# Mutating a minibinder against Ligand-binding protein SH3

The target is Ligand-binding protein SH3, from Eubacteriales.

Target sequence: MQNFYTVIQQYEDSNPDPIILNTGDVVQLGEEYKEDAAWPNWIRCISKKTGKSGWTPLQILQINGETAVATTNYTAKEMTVTVGDVVTGHHELNGWLWCVRASDKQNGWVPKNCLKLIE

Starting binder: NNSSGVKIDMDQLAFLFAIFYRLMRLAERLKNGDEEALEEFERKMKKFEELAKKIIKDNGVSFYELMEALMEHAKEYFAYPDEFGQ

Predicted complex (target, then binder):
């Protein structure tokens, strides 16, 4: 079932050079990894292939000590949206929704609190 | 043939499509005997009609031109998969 949303609050992409991982990519785990932090399902990663860093869901990592291997494709790419934009929502993760914008087919993570379901 | 004559605001068209998509899903539920979908279907149909009239007025198009644009939008929507969703 596909859900459509309208943007009710502007959000500006705060991640201009997002980490991009392919299945099998090796990452270095960051020093900000905290099991009991406010963000328990996120860990800072540095791609060994590209050197890019970003917040990465623990659910997609096979961790081995201070490194991990990505078990699926992932990007931390965000999308700047403005009030009135219409998007489709696909995957939700920790209050963020992976969206595709209808007008231009751009995609990226958008905070779900910026969105209102079109019922 | 003139392919450039009709312009409809893409946010309005996308919103109308979102309502149309929901209507199609509700119609499927009704067809399958889910009578609980009827009230919502009627409410959404009224909203679709009101928005369609507004789009026609705002963009200076006919109902036929709007429905043609809506169908083209639907074709593009279903043909363009999310790059991370395969």
């Amino acid at each position: 079932m596909q859900n459509f949303y309208t943007v009710i609050q502007q959000y500006e992409d705060s991640n201009p050079d997002p980490i991009i991982l392919n299945t099998g990519d090796v990452v270095q785990l960051g020093e900000e990894y905290k099991e009991d932090a406010a963000w328990p399902n996120w860990i800072r990663c540095i791609s060994k292939k590209t050197g890019k860093s970003g917040w990465t869901p623990l659910q997609i990592l096979q961790i081995n000590g201070e490194t991990a291997v990505a078990t699926t494709n992932y990007t931390a790419k965000e999308m700047t949206v403005t009030v009135g934009d219409v998007v489709t929502g696909h995957h939700e993760l920790n209050g963020w929704l992976w969206c595709v914008r209808a007008s231009d087919k751009q995609n990226g993570w958008v905070p779900k609190n910026c969105l209102k379901l079109i019922e | 043939n003139n392919s450039s004559g009709v312009k409809i605001d893409m946010d309005q068209l996308a919103f109308l499509f979102a309502i149309f998509y929901r209507l199609m899903r509700l119609a499927e539920r009704l067809k399958n005997g889910d009578e609980e979908a009827l009230e919502e279907f009627e409410r959404k149909m009224k909203k679709f009609e009101e928005l369609a009239k507004k789009i026609i007025k705002d963009n200076g198009v006919s109902f036929y031109e709007l429905m043609e644009a809506l169908m083209e939008h639907a074709k593009e929507y279903f043909a363009y998969p999310d790059e991370f969703g395969q």

All structures and binding effects here are computed, not measured, and may be mistaken.

## Mutant 1

What happens to predicted affinity when F15I is introduced into the binder?

Prediction: Affinity falls. Binder F15, in helix 1, rests against target T6, V86 and I118. The mutant cannot be placed reliably, but isoleucine plausibly covers this largely nonpolar patch less well than a ring does. The starting design remains the parent.

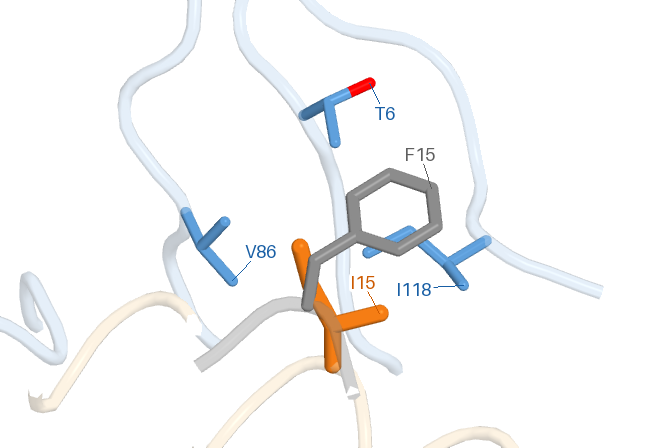
F15I beside target T6, V86 and I118, with the old side chain gray, the new one orange and target residues blue. Dashes in these pictures mark polar contacts in a single prediction; the discussion ignores those that don't recur across predictions.

## Mutant 2

Is R22V expected to be favourable or unfavourable for binding?

Prediction: Unfavourable. Binder R22, in helix 1, only grazes target M1, N3 and L117 through E119, and the mutant's position is uncertain. Short, branched valine may reach poorly or unsettle the helix. The parent stays.

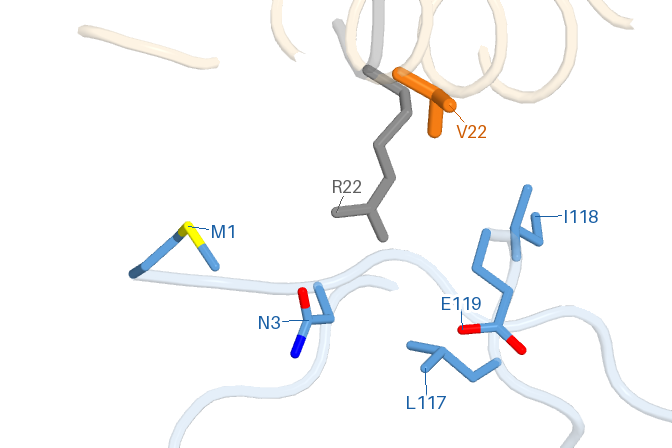
R22V near target M1, N3, I118 and E119.

## Mutant 3

Would A14G/G85D be predicted to bind less well than the parent?

Prediction: Yes, less well. Binder A14 touches target V86, while loop residue G85 has no lasting contact. No dependable complex emerges. Glycine could cost packing and loosen helix 1, but neither mutation is tested alone. Both are dropped.

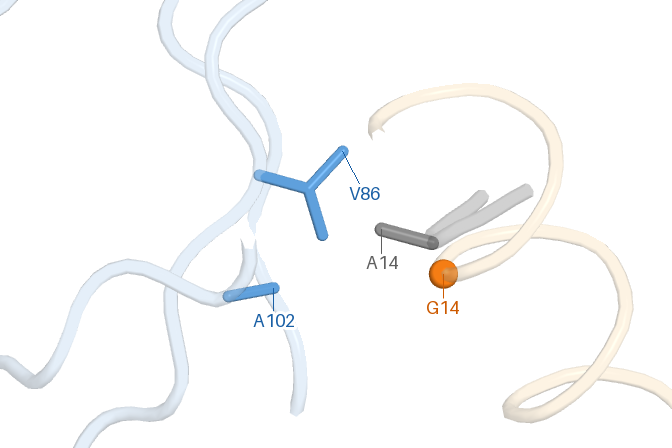
A14G overlaid on the parent's pose, near target V86 and A102.

## Mutant 4

Is K53E/Y77F/G85D modelled to bind less or more avidly than the parent?

Prediction: More avidly. In binder helix 3, F77 keeps tyrosine's contact with target F4 and adds Q2. Binder positions 53 and 85 still lack steady contacts. Binder Y21 gains a hydrogen bond to the target's Q2 backbone, and binder Q86 replaces F84 against target W98. Removing the hydroxyl may suit packing beside F4, although credit belongs to the whole set. This becomes the parent.

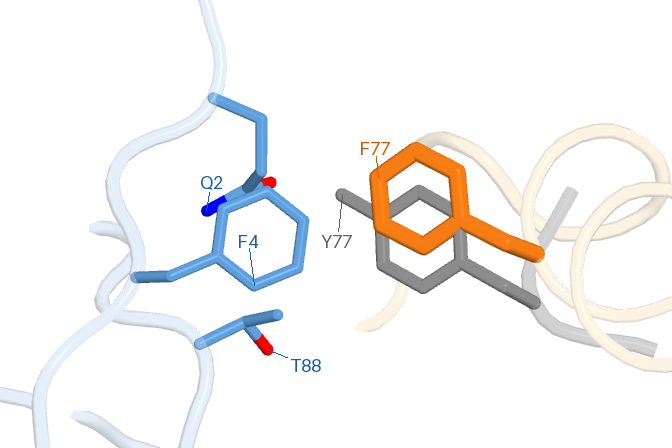
Y77F beside target Q2, F4 and T88.

## Mutant 5

How does computed affinity respond to K31E/F77A/F84Y?

Prediction: It falls sharply. In the parent, F77 meets target Q2 and F4, F84 meets target H90, and K31 has no steady partner. The mutant has no trustworthy pose. Losing the ring at 77 could leave a gap, though the other mutations may contribute. None is kept.

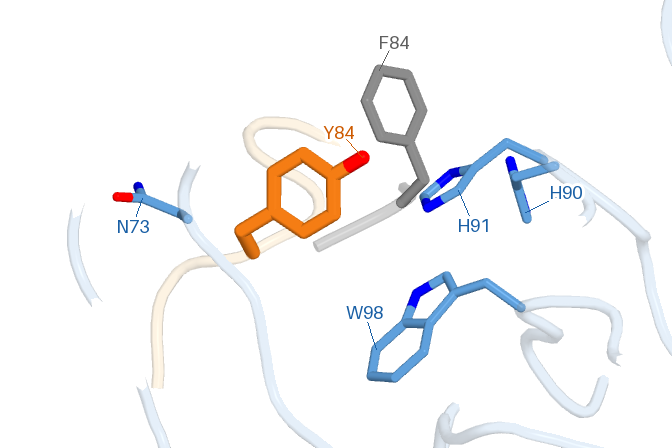
F84Y overlaid on the parent's pose, near target N73, H90, H91 and W98.

## Mutant 6

Is F15Y predicted to help or hinder binding?

Prediction: Neither; it looks neutral. Tyrosine retains the contacts with target T6, V86 and I118, suggesting that either ring fits. The pose shifts: binder E76 hydrogen-bonds through its backbone to target K105, and binder F77 and F84 reach target A102 and N73, respectively. Binder Q86 leaves target W98. The parent keeps F15.

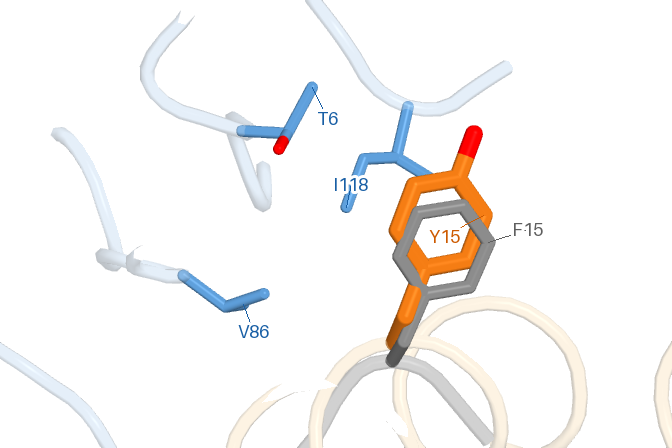
F15Y beside target T6, V86 and I118.

## Mutant 7

Would M10K/D11N be expected to bind less well than the parent?

Prediction: No, it would bind better. In helix 1, K10 touches target S103 as methionine does. Binder D11 lies near the similarly charged target D85, whereas neutral N11 contacts target G84 and hydrogen-bonds to its backbone. Trading repulsion for a hydrogen bond is a plausible explanation, though not an isolated one. Binder Q86 loses target W98. Both mutations carry forward.

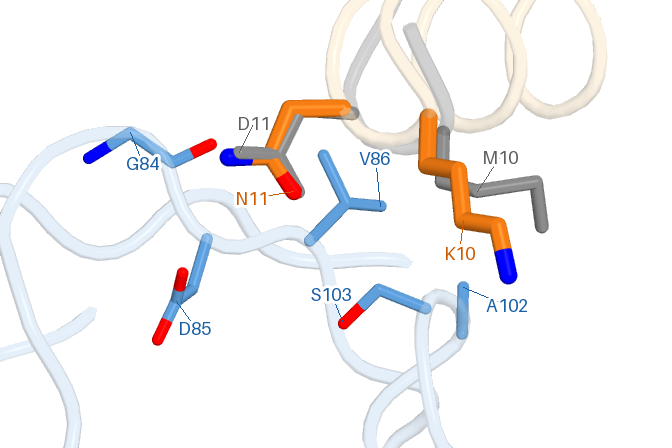
M10K/D11N near target G84, D85 and S103.

## Mutant 8

Can you tell whether F15Y/F17Q is predicted to bind less or more avidly?

Prediction: Far less avidly. Parent F15 covers target T6, V86 and I118, and parent F17 leans on target F4. The mutant cannot be positioned with confidence. Since F15Y alone looks neutral on an earlier parent, suspicion falls on replacing aromatic F17 with polar glutamine. The pair is discarded.

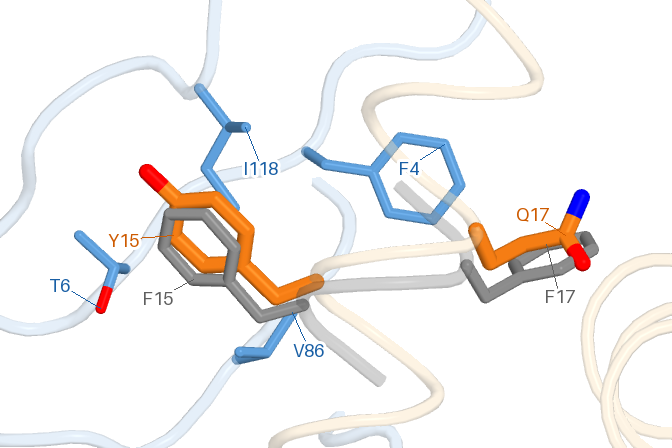
F15Y/F17Q beside target F4, T6, V86 and I118.

## Mutant 9

What happens to modelled affinity with F15Q/K44N/F77E?

Prediction: It drops steeply. Polar side chains replace the rings facing target T6, V86 and I118 (binder F15) and target Q2 and F4 (binder F77). Also gone is binder K44, which touches target E119 and bonds to its backbone. Lost nonpolar packing may matter, but no reliable pose results and the effects cannot be separated. The parent stands.

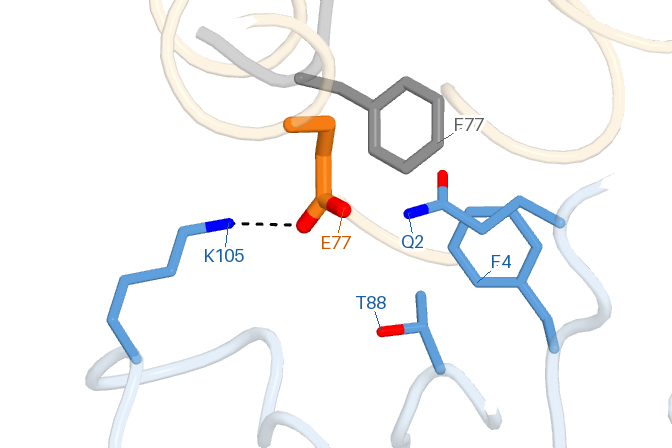
F77E near target Q2, F4, T88 and K105.

## Mutant 10

Is R22L favourable or unfavourable for predicted binding?

Prediction: Favourable. Where arginine merely brushes both ends of the target chain, leucine settles against target I118 and E119. Binder Q86 also regains target W98. Leucine reaches farther than valine and suits a helix better, which may explain their opposite outcomes. R22L joins the parent.

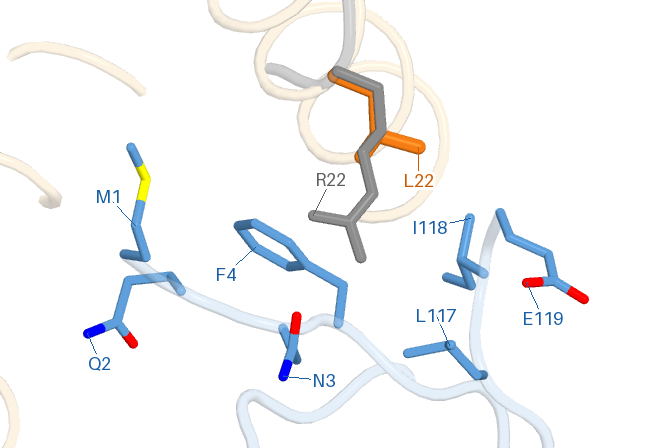
R22L near target M1, F4, I118 and E119.

## Mutant 11

Would P81V be predicted to bind less well than the parent?

Prediction: No, about as well. Binder loop residue P81 has no persistent contact, whereas valine reaches target Q2. Binder Y80 gains target V100, but binder Q86 loses target W98, so the changes may cancel. Proline stays.

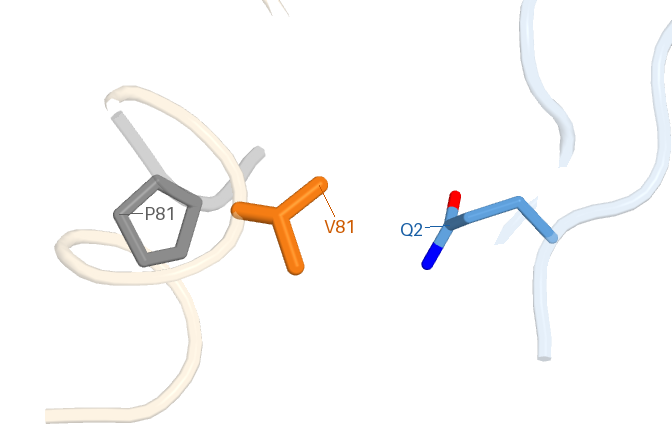
P81V beside target Q2.

## Mutant 12

Is Y21N/F84I expected to bind less or more avidly?

Prediction: Much less avidly. Binder Y21 lies against target Q2 and F4 and bonds to the Q2 backbone; asparagine touches M1 and F4 without that bond. Binder F84 contacts target H90 and W98, whereas isoleucine scarcely reaches W98. Binder K44 also loses its bond to target E119, and binder F77 its contact with Q2. Either missing ring could matter. Neither mutation is retained.

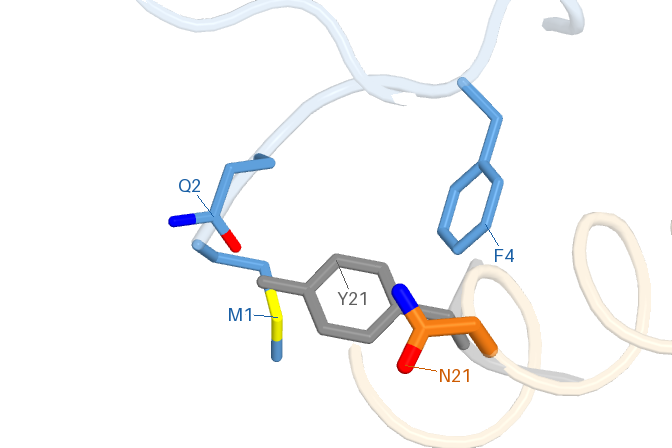
Y21N beside target M1, Q2 and F4.

## Mutant 13

What does E40K/F63Y do to predicted affinity?

Prediction: Affinity rises. These binder positions, in helices 2 and 3, make no sustained target contact before or after, and binder K44 stops packing against target E119 while keeping its hydrogen bond. The contacts do not explain the gain. This mutant becomes the parent.

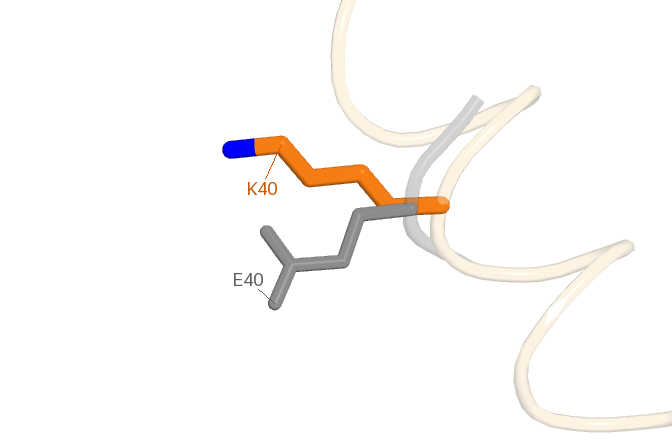
E40K, with no target residue close enough to draw.

## Mutant 14

Is F77Y/F84W computed to be favourable or unfavourable for binding?

Prediction: Strongly unfavourable. Binder Y77 keeps target F4 but loses Q2. Binder F84 nestles against target H90, W98 and V100, while tryptophan only skims H91. Binder Q86 loses W98 too. The bulkier ring may fit poorly, though the added hydroxyl could share the blame. Both phenylalanines stay.

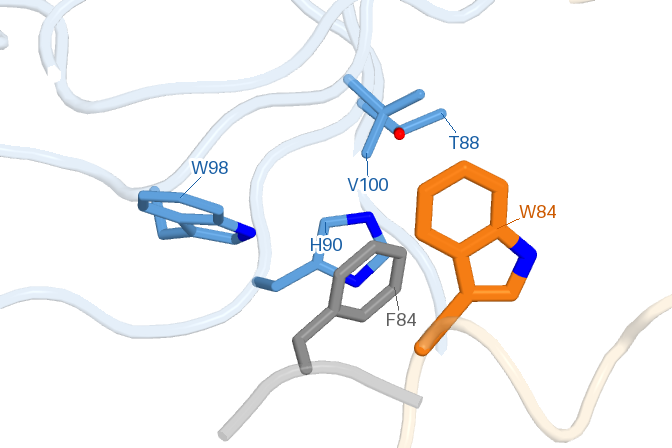
F84W near target T88, H90, W98 and V100.

## Mutant 15

Would R25Q/K44H be expected to bind less well than the parent?

Prediction: Yes, less well. Binder Q25 still touches target M1, and binder H44 keeps the backbone bond to target E119 while adding packing there. Elsewhere, binder N11 and F15 lose packing against target G84 and T6, respectively, so the cost may be indirect. The parent is unchanged.

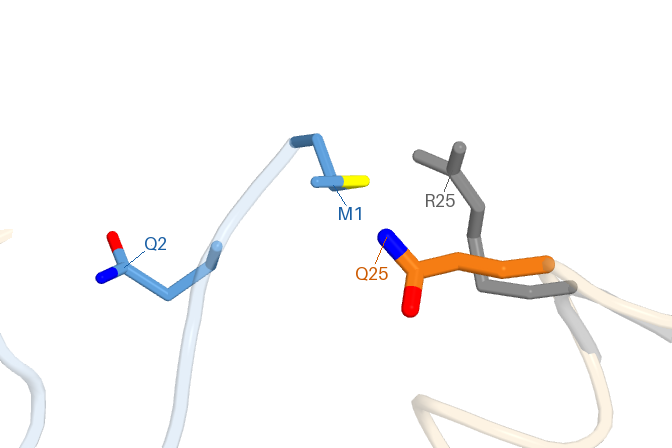
R25Q beside target M1 and Q2.

## Mutant 16

Can you say whether F15D/F84Y is modelled to bind less or more avidly?

Prediction: Far less avidly. Parent F15 covers target T6, V86 and I118, and parent F84 meets target H90, W98 and V100. The mutant finds no convincing placement. Burying aspartate against nonpolar residues is probably costly, but F84Y is never tested alone. Both are rejected.

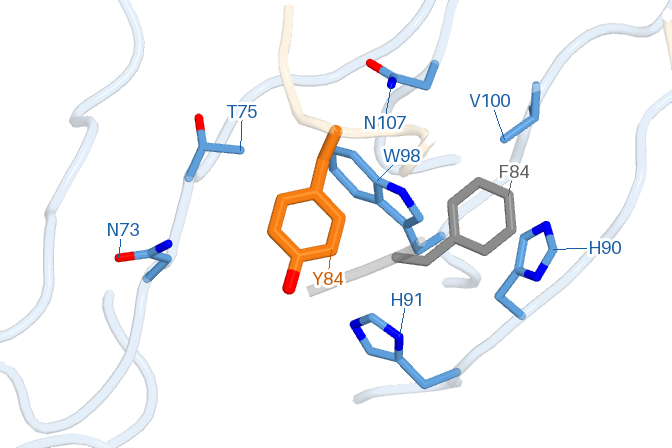
F84Y overlaid on the parent's pose, near target H90, W98 and V100.

## Mutant 17

What happens to computed affinity when K44Y/F84N/Q86T is introduced?

Prediction: It falls greatly. Binder Y44 preserves the bond to target E119 and adds packing. Binder N84 keeps target W98 but loses H90 and V100. Binder Q86 touches W98 and bonds to the backbone of target N73 and T75; threonine instead pairs backbone to backbone with target Y74 and T75 and contacts Y74, H91 and W109.

Meanwhile, binder N11, F15 and A18 lose packing against target G84, T6 and I118, respectively. The rearranged tail may come at the expense of helix 1. The set is dropped.

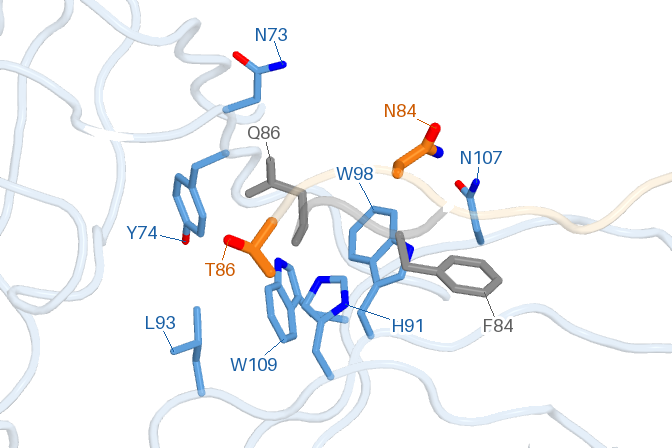
F84N/Q86T near target N73, Y74, H91, W98 and W109.

## Mutant 18

Is L22M expected to be favourable or unfavourable for binding?

Prediction: Unfavourable. Methionine meets target I118 and E119 just as leucine does. Binder K47 gains a bond to the E119 backbone and binder F77 reaches target T88, but binder F15 and Q86 lose target T6 and W98, respectively. The longer, more flexible side chain may seat the binder differently. Leucine stays.

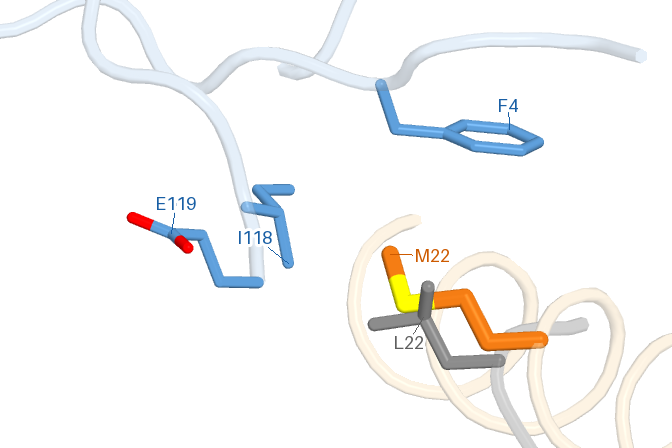
L22M beside target F4, I118 and E119.

## What this target wants

The best design carries M10K/D11N/R22L/E40K/K53E/F63Y/Y77F/G85D. It is predicted to bind far better than the start, with a confidently modelled interface.

Final binder: NNSSGVKIDKNQLAFLFAIFYLLMRLAERLKNGDEEALEKFERKMKKFEELAEKIIKDNGVSYYELMEALMEHAKEFFAYPDEFDQ

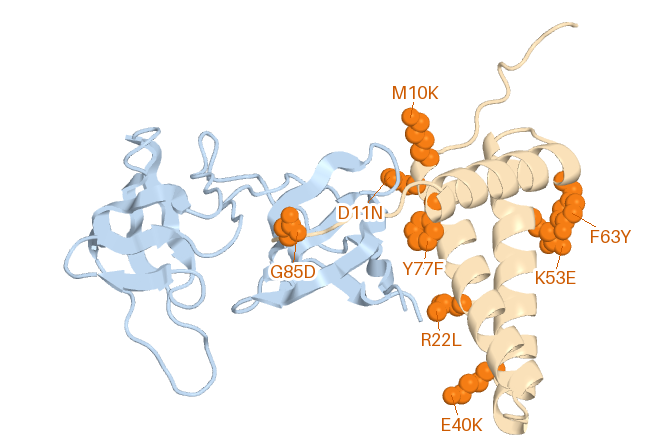
The final complex, with the target pale blue, the binder pale orange and side chains that differ from the start as orange spheres.

The predictions favour a largely nonpolar face on binder helix 1. Phenylalanine or tyrosine at 15 covers target T6, V86 and I118, with small A14 and A18 alongside and leucine at 22 against target I118 and E119. Binder F17, Y21 and, from helix 3, F77 gather aromatic rings around target F4. In the binder's tail, phenylalanine at 84 fits against target H90, W98 and V100.

Around this packing, the favoured design hydrogen-bonds to the target backbone: binder N11 to G84, Y21 to Q2, K44 to E119, and Q86 to N73 and T75.

The predictions argue against isoleucine at binder position 15 and valine or methionine at 22. More tentatively, because these changes come in combinations, they discourage an acid near target D85, glycine at binder position 14, small or polar replacements for the interface rings, and tryptophan at 84.